# Reading the interface of a minibinder for a putative nitroreductase

The starting design is a helical minibinder of 80 residues, modelled against a putative NAD(P)H nitroreductase from Pseudomonadota. It meets the target mainly through its first two helices and the loop between them. All structures and binding effects described here are computed predictions, and none is an experimental measurement.

Target sequence: MTQAVLDLLMRRRSVLAKDLAEPGPNAEQLQTILAAGLRVPDHGRVEPWRIQVLHKAAQASLAKVCRDVFERENAAASSALIEAEHERMQRSPVLLIVSSHPDPQRFEKVPEIEQLLSAGALCQNMLIAAQALGFGAQWVTGWPAYHPEIRTALGHSADTEIVGFVHIGTPPEPPRERPRPDPEVIISEWEGAGGAD

Starting binder sequence: MTVRDVLNLARMTAKSADDEDELAELMSILLEDLREAMPKSKDEKEKAEVIREMAKILKKYEEYGKGRKLLKRLEKIAKQ

Co-folded model of the target and the binder:
């Protein structure tokens, strides 16, 4: 059990949404992924996160909104670029949209950043659970996560943060290895405030 | 679409991309857009600037094999 969890964590890597094929998770598998996502640290039990599940028809509806916004705001963009943006939200069998709905009355004791971090942990847990069930997944944001018209189309208020778009589906052949961060750049030991020199 | 428009979109794409394979896909589209825009521009100074700035974006991606192929495409565009 311990080694299997460590193997999963050491091997987990993203699979591009465009490479995720049918089938997506069935109803029971999806519920398992969602339930795993909800088991995250949540200081003060704020429960700021919301998860929207988008199957193909809903993805197509969102994709049209994204295309209309992108085309209007990028009049110079080629038709090929516009089509690529139109396909981004409808490339995979299942799309999960994670948002954080902050509770400002709680900010004094539970800062907004902690509420956002809880939603990020939720996204990561869903990635791990999807891979444990044999699926590939990708967590992306891109411009739609930060655009007010996309937020409104999803039924969210102006104070909502879209934390991520999580695509899930059947992965292709094993994904390619990617460069990993240099531990010497990222990791250090803190020696205490009175550290020499 | 001007050469400047392509560079602006490439910078926006590079800032927002979460995954280098998706970045490579969008950059491939933008390089084709650049190839089409280059002969229409008469501002040789701007064309050289755009090529140089696009190369900077793609070089950050070079260690992934697709980035190297994109750089070679940019070099071909610069020579046309």
């Amino acid at each position: 059990m311990t080694q299997a969890v460590l193997d999963l964590l050491m091997r987990r890597r993203s699979v591009l949404a465009k490479d995720l094929a049918e089938p997506g998770p069935n109803a029971e598998q999806l519920q398992t992924i969602l339930a795993a996502g909800l088991r995250v640290p949540d200081h003060g039990r704020v429960e700021p996160w919301r998860i929207q599940v988008l199957h193909k028809a809903a993805q197509a509806s969102l994709a049209k909104v994204c295309r209309d916004v992108f085309e209007r705001e990028n009049a110079a963009a080629s038709s090929a670029l516009i089509e690529a943006e139109h396909e981004r939200m409808q490339r995979s069998p299942v799309l999960l949209i994670v948002s954080s709905h902050p509770d400002p009355q709680r900010f004094e004791k539970v800062p907004e950043i902690e509420q956002l971090l809880s939603a990020g942990a939720l996204c990561q847990n869903m990635l791990i659970a999807a891979q444990a069930l044999g699926f590939g997944a990708q967590w992306v944001t891109g411009w739609p996560a930060y655009h007010p018209e996309i937020r409104t189309a999803l039924g969210h208020s102006a104070d909502t943060e879209i934390v991520g778009f999580v695509h899930i589906g059947t992965p292709p052949e094993p994904p390619r290895e990617r460069p990993r961060p240099d531990p010497e750049v990222i990791i250090s030991e803190w020696e205490g405030a009175g550290g020499a020199d | 679409m001007t050469v400047r428009d392509v560079l602006n979109l490439a910078r926006m794409t590079a800032k927002s991309a979460d995954d280098e394979d998706e970045l490579a896909e969008l950059m491939s589209i933008l390089l084709e857009d650049l190839r089409e825009a280059m002969p229409k521009s008469k501002d040789e100074k701007e064309k050289a600037e755009v090529i140089r700035e696009m190369a900077k974006i793609l070089k950050k991606y070079e260690e992934y094999g697709k980035g190297r192929k994109l750089l070679k495409r940019l070099e071909k565009i610069a020579k046309q």

At the binder's N terminus, M1 rests against target A76 and A77. Along helix 1, binder D5, L9, M12 and S16 meet target A76, L81, F70 and G142, respectively. In the connecting loop, binder D18 lies against target V140 and hydrogen-bonds to T141, while binder D19 touches target L16.

On helix 2, binder D21 and E25 form salt bridges with target R178 and R91, respectively. Binder I29 sits against target A80 and L81, and binder D33 hydrogen-bonds to target S78. Farther along the chain, binder Y64 meets target P179.

## 1. D33Q

What happens when D33Q puts a longer, neutral side chain on helix 2? Computed binding goes down sharply. The aspartate hydrogen-bonds to S78 in a target loop, whereas the glutamine design cannot be placed reliably on the target. Glutamine can form hydrogen bonds too, so the site may depend on aspartate's shorter reach, its charge, or both. D33 stays.

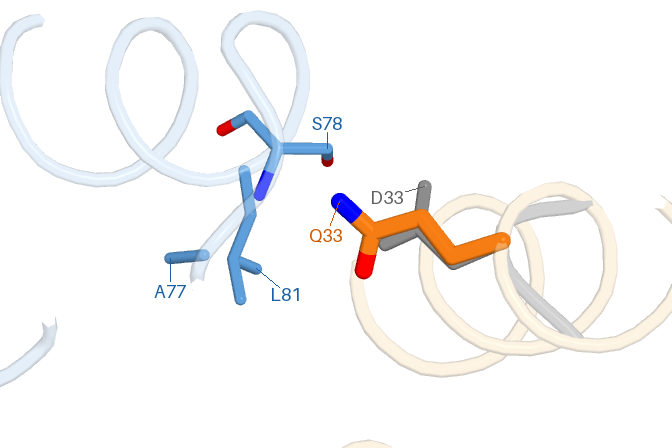
D33Q is laid onto the earlier design's pose, with the old side chain in gray, the new one in orange and target A77, S78 and L81 in blue. Each close-up shows one of several predicted models, with close polar atoms joined by dashes; the discussion ignores those that don't recur across predictions.

## 2. E63F

Does an aromatic ring in a binder loop, introduced by E63F, make a difference? The prediction is essentially unchanged. Neither glutamate nor phenylalanine keeps a consistent contact with the target here, so the ring apparently has no partner. The starting design remains the running best.

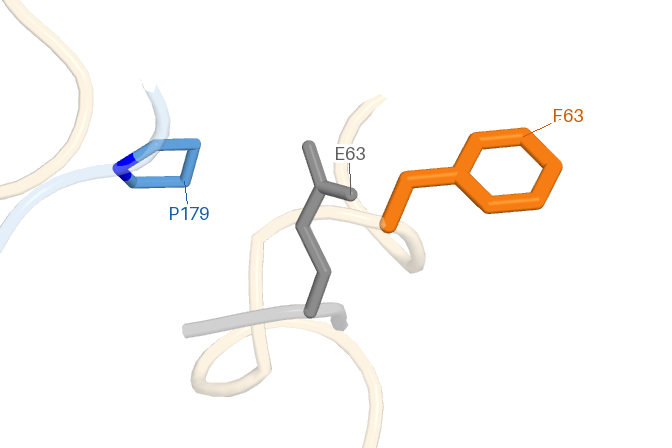
E63F is shown with target P179.

## 3. I29T

How does helix 2 respond to I29T? This design is strongly disfavored by the calculation. Isoleucine covers A80 and L81, a nonpolar patch on a target helix, and with threonine no dependable binding arrangement emerges. Both residues branch at the beta carbon, but threonine is smaller and carries a hydroxyl, which probably makes it a poor match for that patch. I29 is retained.

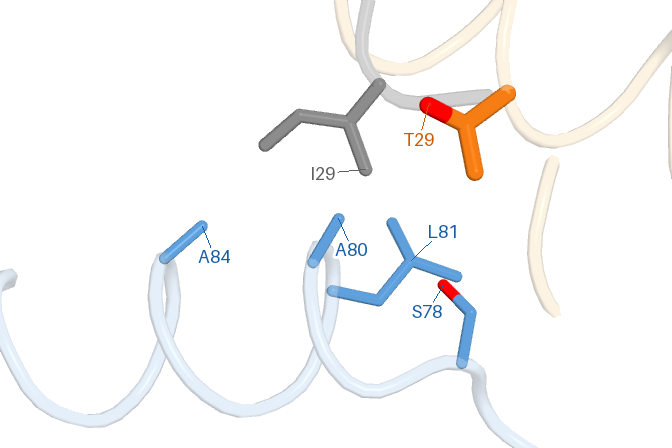
I29T is shown with target S78, A80, L81 and A84.

## 4. M1D

What follows when M1D makes the first residue acidic? The design comes out about level with the running best in the prediction. Methionine's contacts with target A76 and A77 disappear, and aspartate finds no lasting replacement, while binder M12 gains a contact with target N74. These changes may offset each other, or the methionine may contribute little. The substitution is not carried forward.

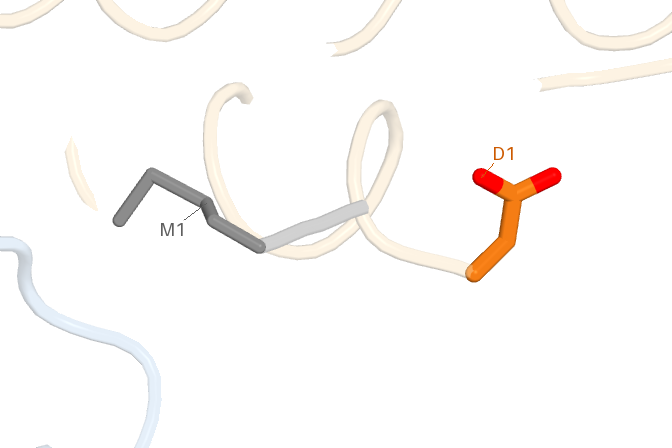
M1D is shown with the old binder laid onto the new pose and no target residue near enough to be drawn.

## 5. D21L

What does trading charge for a hydrocarbon side chain do in D21L? Computed binding holds roughly steady. At the start of helix 2, aspartate touches target L16 and pairs with target R178. Leucine keeps the L16 contact and gives up the salt bridge. That ion pair therefore seems dispensable, at least when leucine takes its place. The running best keeps D21.

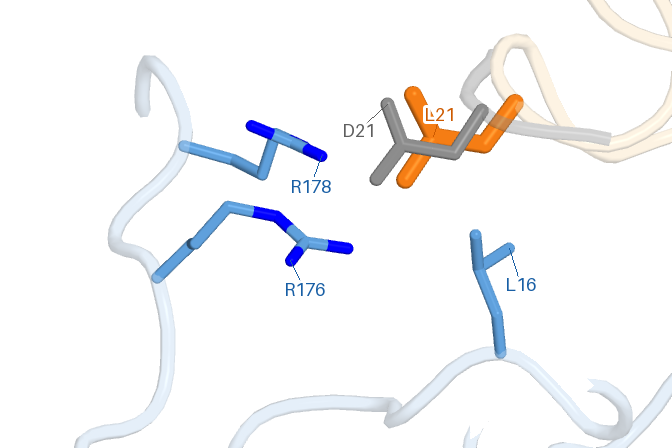
D21L is shown with target L16, R176 and R178.

## 6. D19T

And what of D19T, in the loop between the first two helices? It is expected to enhance affinity. Aspartate lies against target L16, whereas threonine just grazes the target strand residues Q138 and V140. Binder M12 also picks up target N74, although that contact appears with M1D without a net gain.

Such light contacts do not fully explain the result. Removing a charge from a very acidic stretch of the binder may help the loop settle. The D19T design becomes the running best.

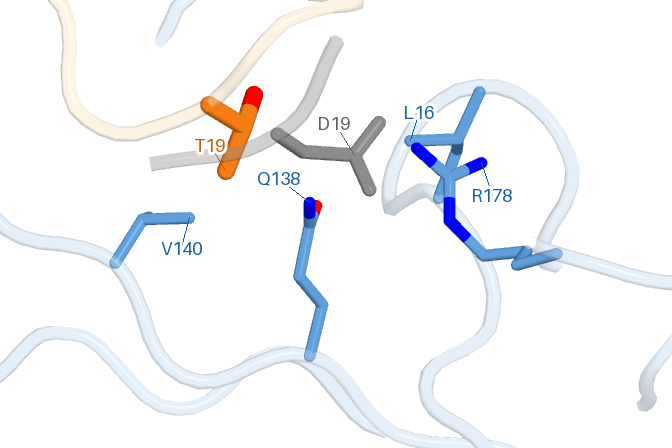
D19T is shown with target L16, Q138, V140 and R178.

## 7. D33H

How does an imidazole ring fare on helix 2 in D33H? The design comes out far behind the running best in the prediction. In place of a complex with D33 hydrogen-bonded to target S78, the calculation gives only an uncertain placement. Histidine and glutamine are both larger than aspartate and lack its negative charge, which suggests that polarity alone is insufficient here. D33 is kept.

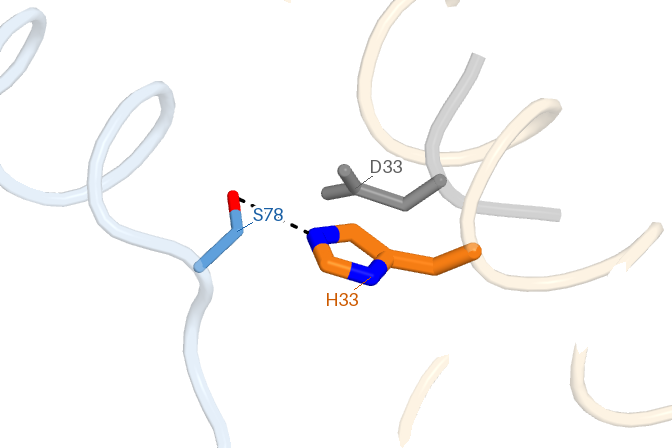
D33H is shown with target S78.

## 8. I29V

Does the single carbon removed by I29V matter? The substitution is expected to reduce affinity greatly. Valine still meets target A80 and L81, just as isoleucine does, so the identity of the partners does not explain the drop. Isoleucine's extra reach plausibly fills the space more snugly, since touching a patch is different from fitting it. The running best is unchanged.

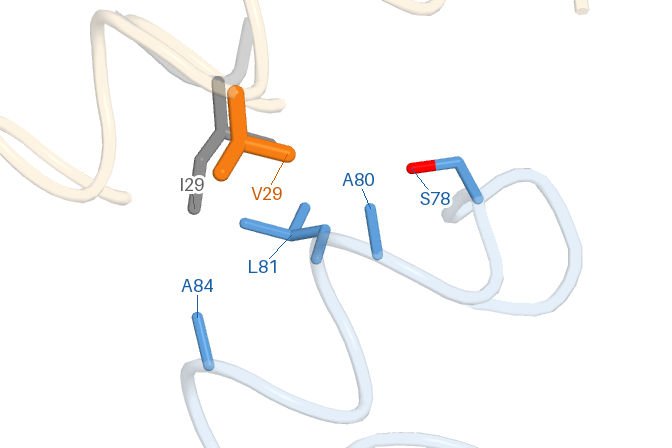
I29V is shown with target S78, A80, L81 and A84.

## 9. D18H

What does D18H do in the connecting loop? The calculation rates it about equal to the running best. There, aspartate lies against target V140 and T141, hydrogen-bonding to the T141 side chain and the backbone of T141 and G142. Histidine exchanges all of this for a glancing contact with target R88.

The contacts do not account for the tie. One possibility is that aspartate's hydrogen bonds only just repay the cost of stripping water from its charge. D18 stays.

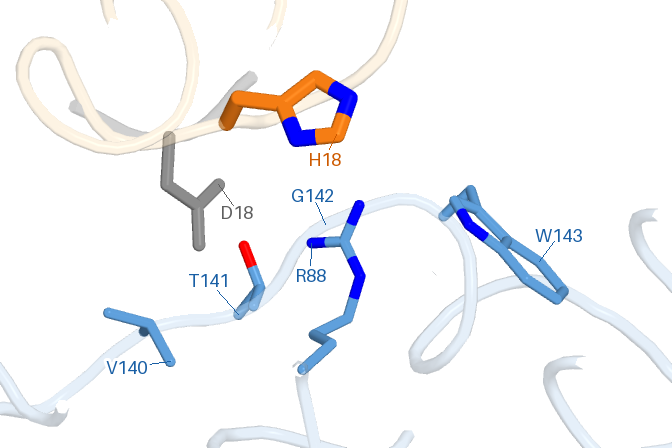
D18H is shown with target R88, V140, T141, G142 and W143.

## 10. S16I

How does helix 1 take a branched, nonpolar residue in S16I? Computed binding goes down. Serine touches target W143 in the running best, and isoleucine reaches no additional partner. Elsewhere, binder K66 comes close to target K18, bringing two positive charges together. That repulsion or an awkward fit of the branched side chain could be responsible, and the substitution is dropped.

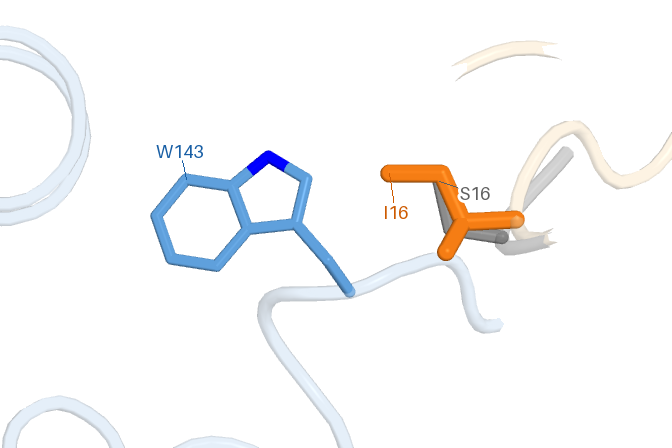
S16I is shown with target W143.

## 11. S16E

What if the same position takes a negative charge, as in S16E? Predicted affinity stays about where it is. Serine's contact with target W143 gives way to faint contacts with G142 and W143. Flexible glutamate can probably be accommodated while gaining little from this surface. The running best still carries only D19T.

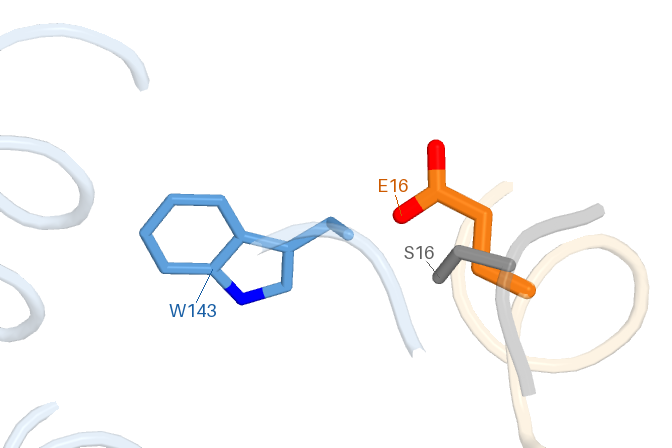
S16E is shown with target W143.

## 12. M1L

Does exchanging one nonpolar residue for another in M1L change anything? The design is disfavored by the calculation. In the running best, methionine only brushes target A76, A77 and S78, and leucine does the same. The contacts offer no explanation for the loss, and leucine is not adopted.

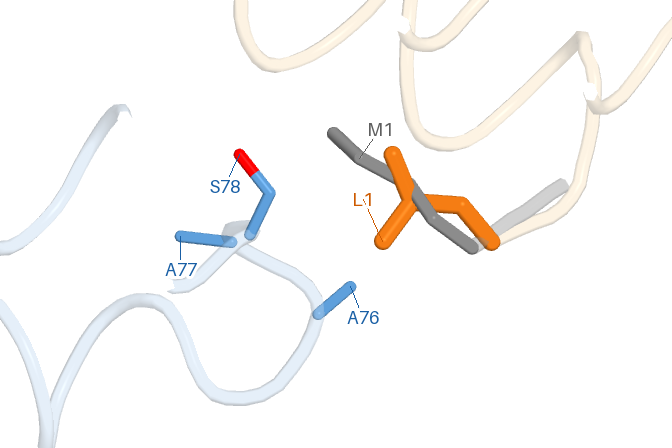
M1L is shown with target A76, A77 and S78.

## 13. S16W

What comes of placing a large aromatic side chain on helix 1 with S16W? Computed binding goes up. Where serine meets only target W143, tryptophan spreads across G142, W143 and Y146. Its broad, flat ring likely suits a surface formed by a glycine and two aromatic residues, and neither isoleucine nor glutamate reaches Y146. S16W joins D19T in the running best.

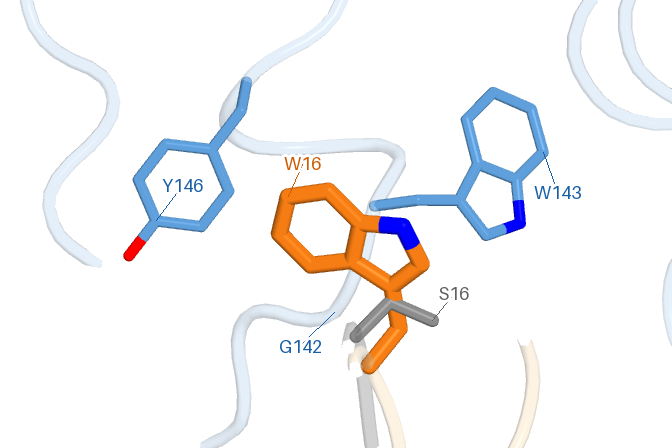
S16W is shown with target G142, W143 and Y146.

## 14. I29W

How does the same ring fare on helix 2, in I29W? This design falls far behind in the prediction. Isoleucine fits against target A80 and L81, but the tryptophan design has no well-defined position on the target. The ring may be too bulky for the space between the helices. Together with threonine and valine, it points to a narrow requirement for size and shape. I29 remains.

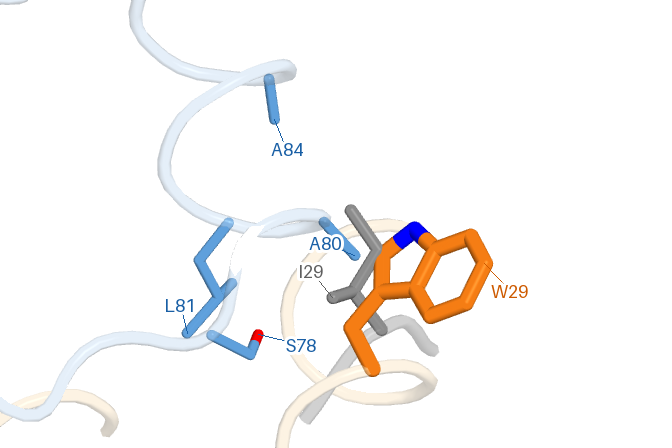
I29W is shown with target S78, A80, L81 and A84.

## 15. M1P

What happens when M1P begins the chain with proline? The design comes out ahead in the prediction. Methionine skims target A76, A77 and S78, while proline keeps only a light touch on A76, so added contact cannot explain the gain. A compact, constrained terminus may sit more easily beside this target loop, a property that neither aspartate nor leucine shares in full. M1P is carried forward.

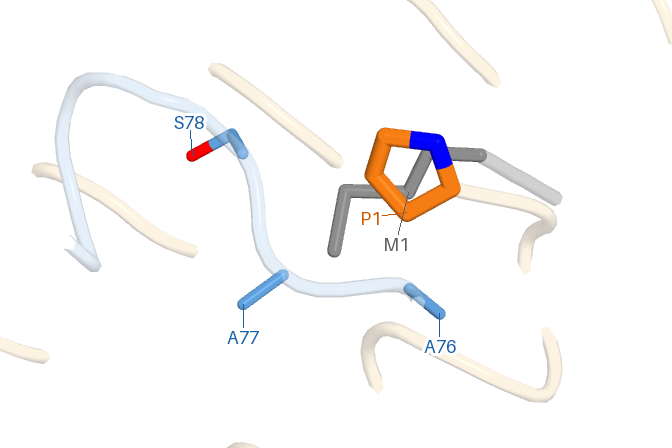
M1P is shown with target A76, A77 and S78.

## The resulting design

The best design overall combines M1P, S16W and D19T, and it comes out far ahead of the starting design in the prediction.

Final binder sequence: PTVRDVLNLARMTAKWADTEDELAELMSILLEDLREAMPKSKDEKEKAEVIREMAKILKKYEEYGKGRKLLKRLEKIAKQ

Its interface is modelled with confidence. On helix 1, binder D5 meets target A76, L9 meets target N74, A77 and L81, M12 meets target F70 and N74, and W16 covers the aromatic patch. Binder D18 hydrogen-bonds to target T141 and G142. On helix 2, binder D21, E22 and E25 pair with target R178, R88 and R91, respectively, while I29 and D33 keep their original partners.

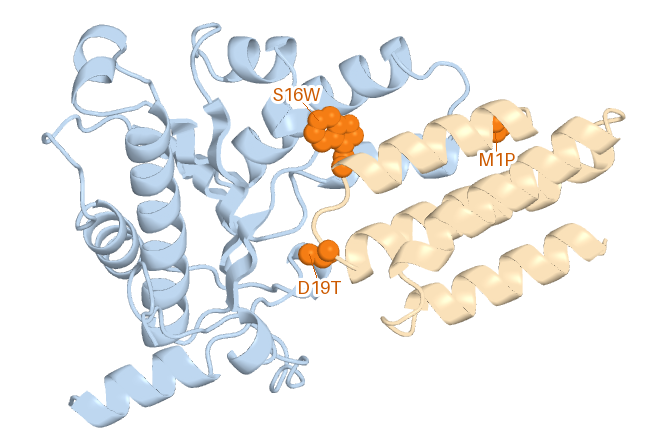
The final complex is shown with the target in pale blue, the binder in pale orange and the side chains of M1P, S16W and D19T as orange spheres.

## What does this target want from a binder?

The predictions favor, above all, two features of helix 2: isoleucine at position 29 against target A80 and L81, and aspartate at position 33 beside target S78. They also favor tryptophan at binder position 16, spanning target G142, W143 and Y146. Threonine at binder position 19 and proline at position 1 are preferred too, for less evident reasons.

The calculation tolerates the substitutions tried at binder positions 18, 21 and 63, so a modelled hydrogen bond or salt bridge need not be essential. Binder L9, M12, E22 and E25 also line the interface, but their importance is untested.

The choices to avoid, according to the predictions, are a smaller, more polar or much bulkier residue at binder position 29, a larger neutral residue at 33, isoleucine at 16 and leucine at 1.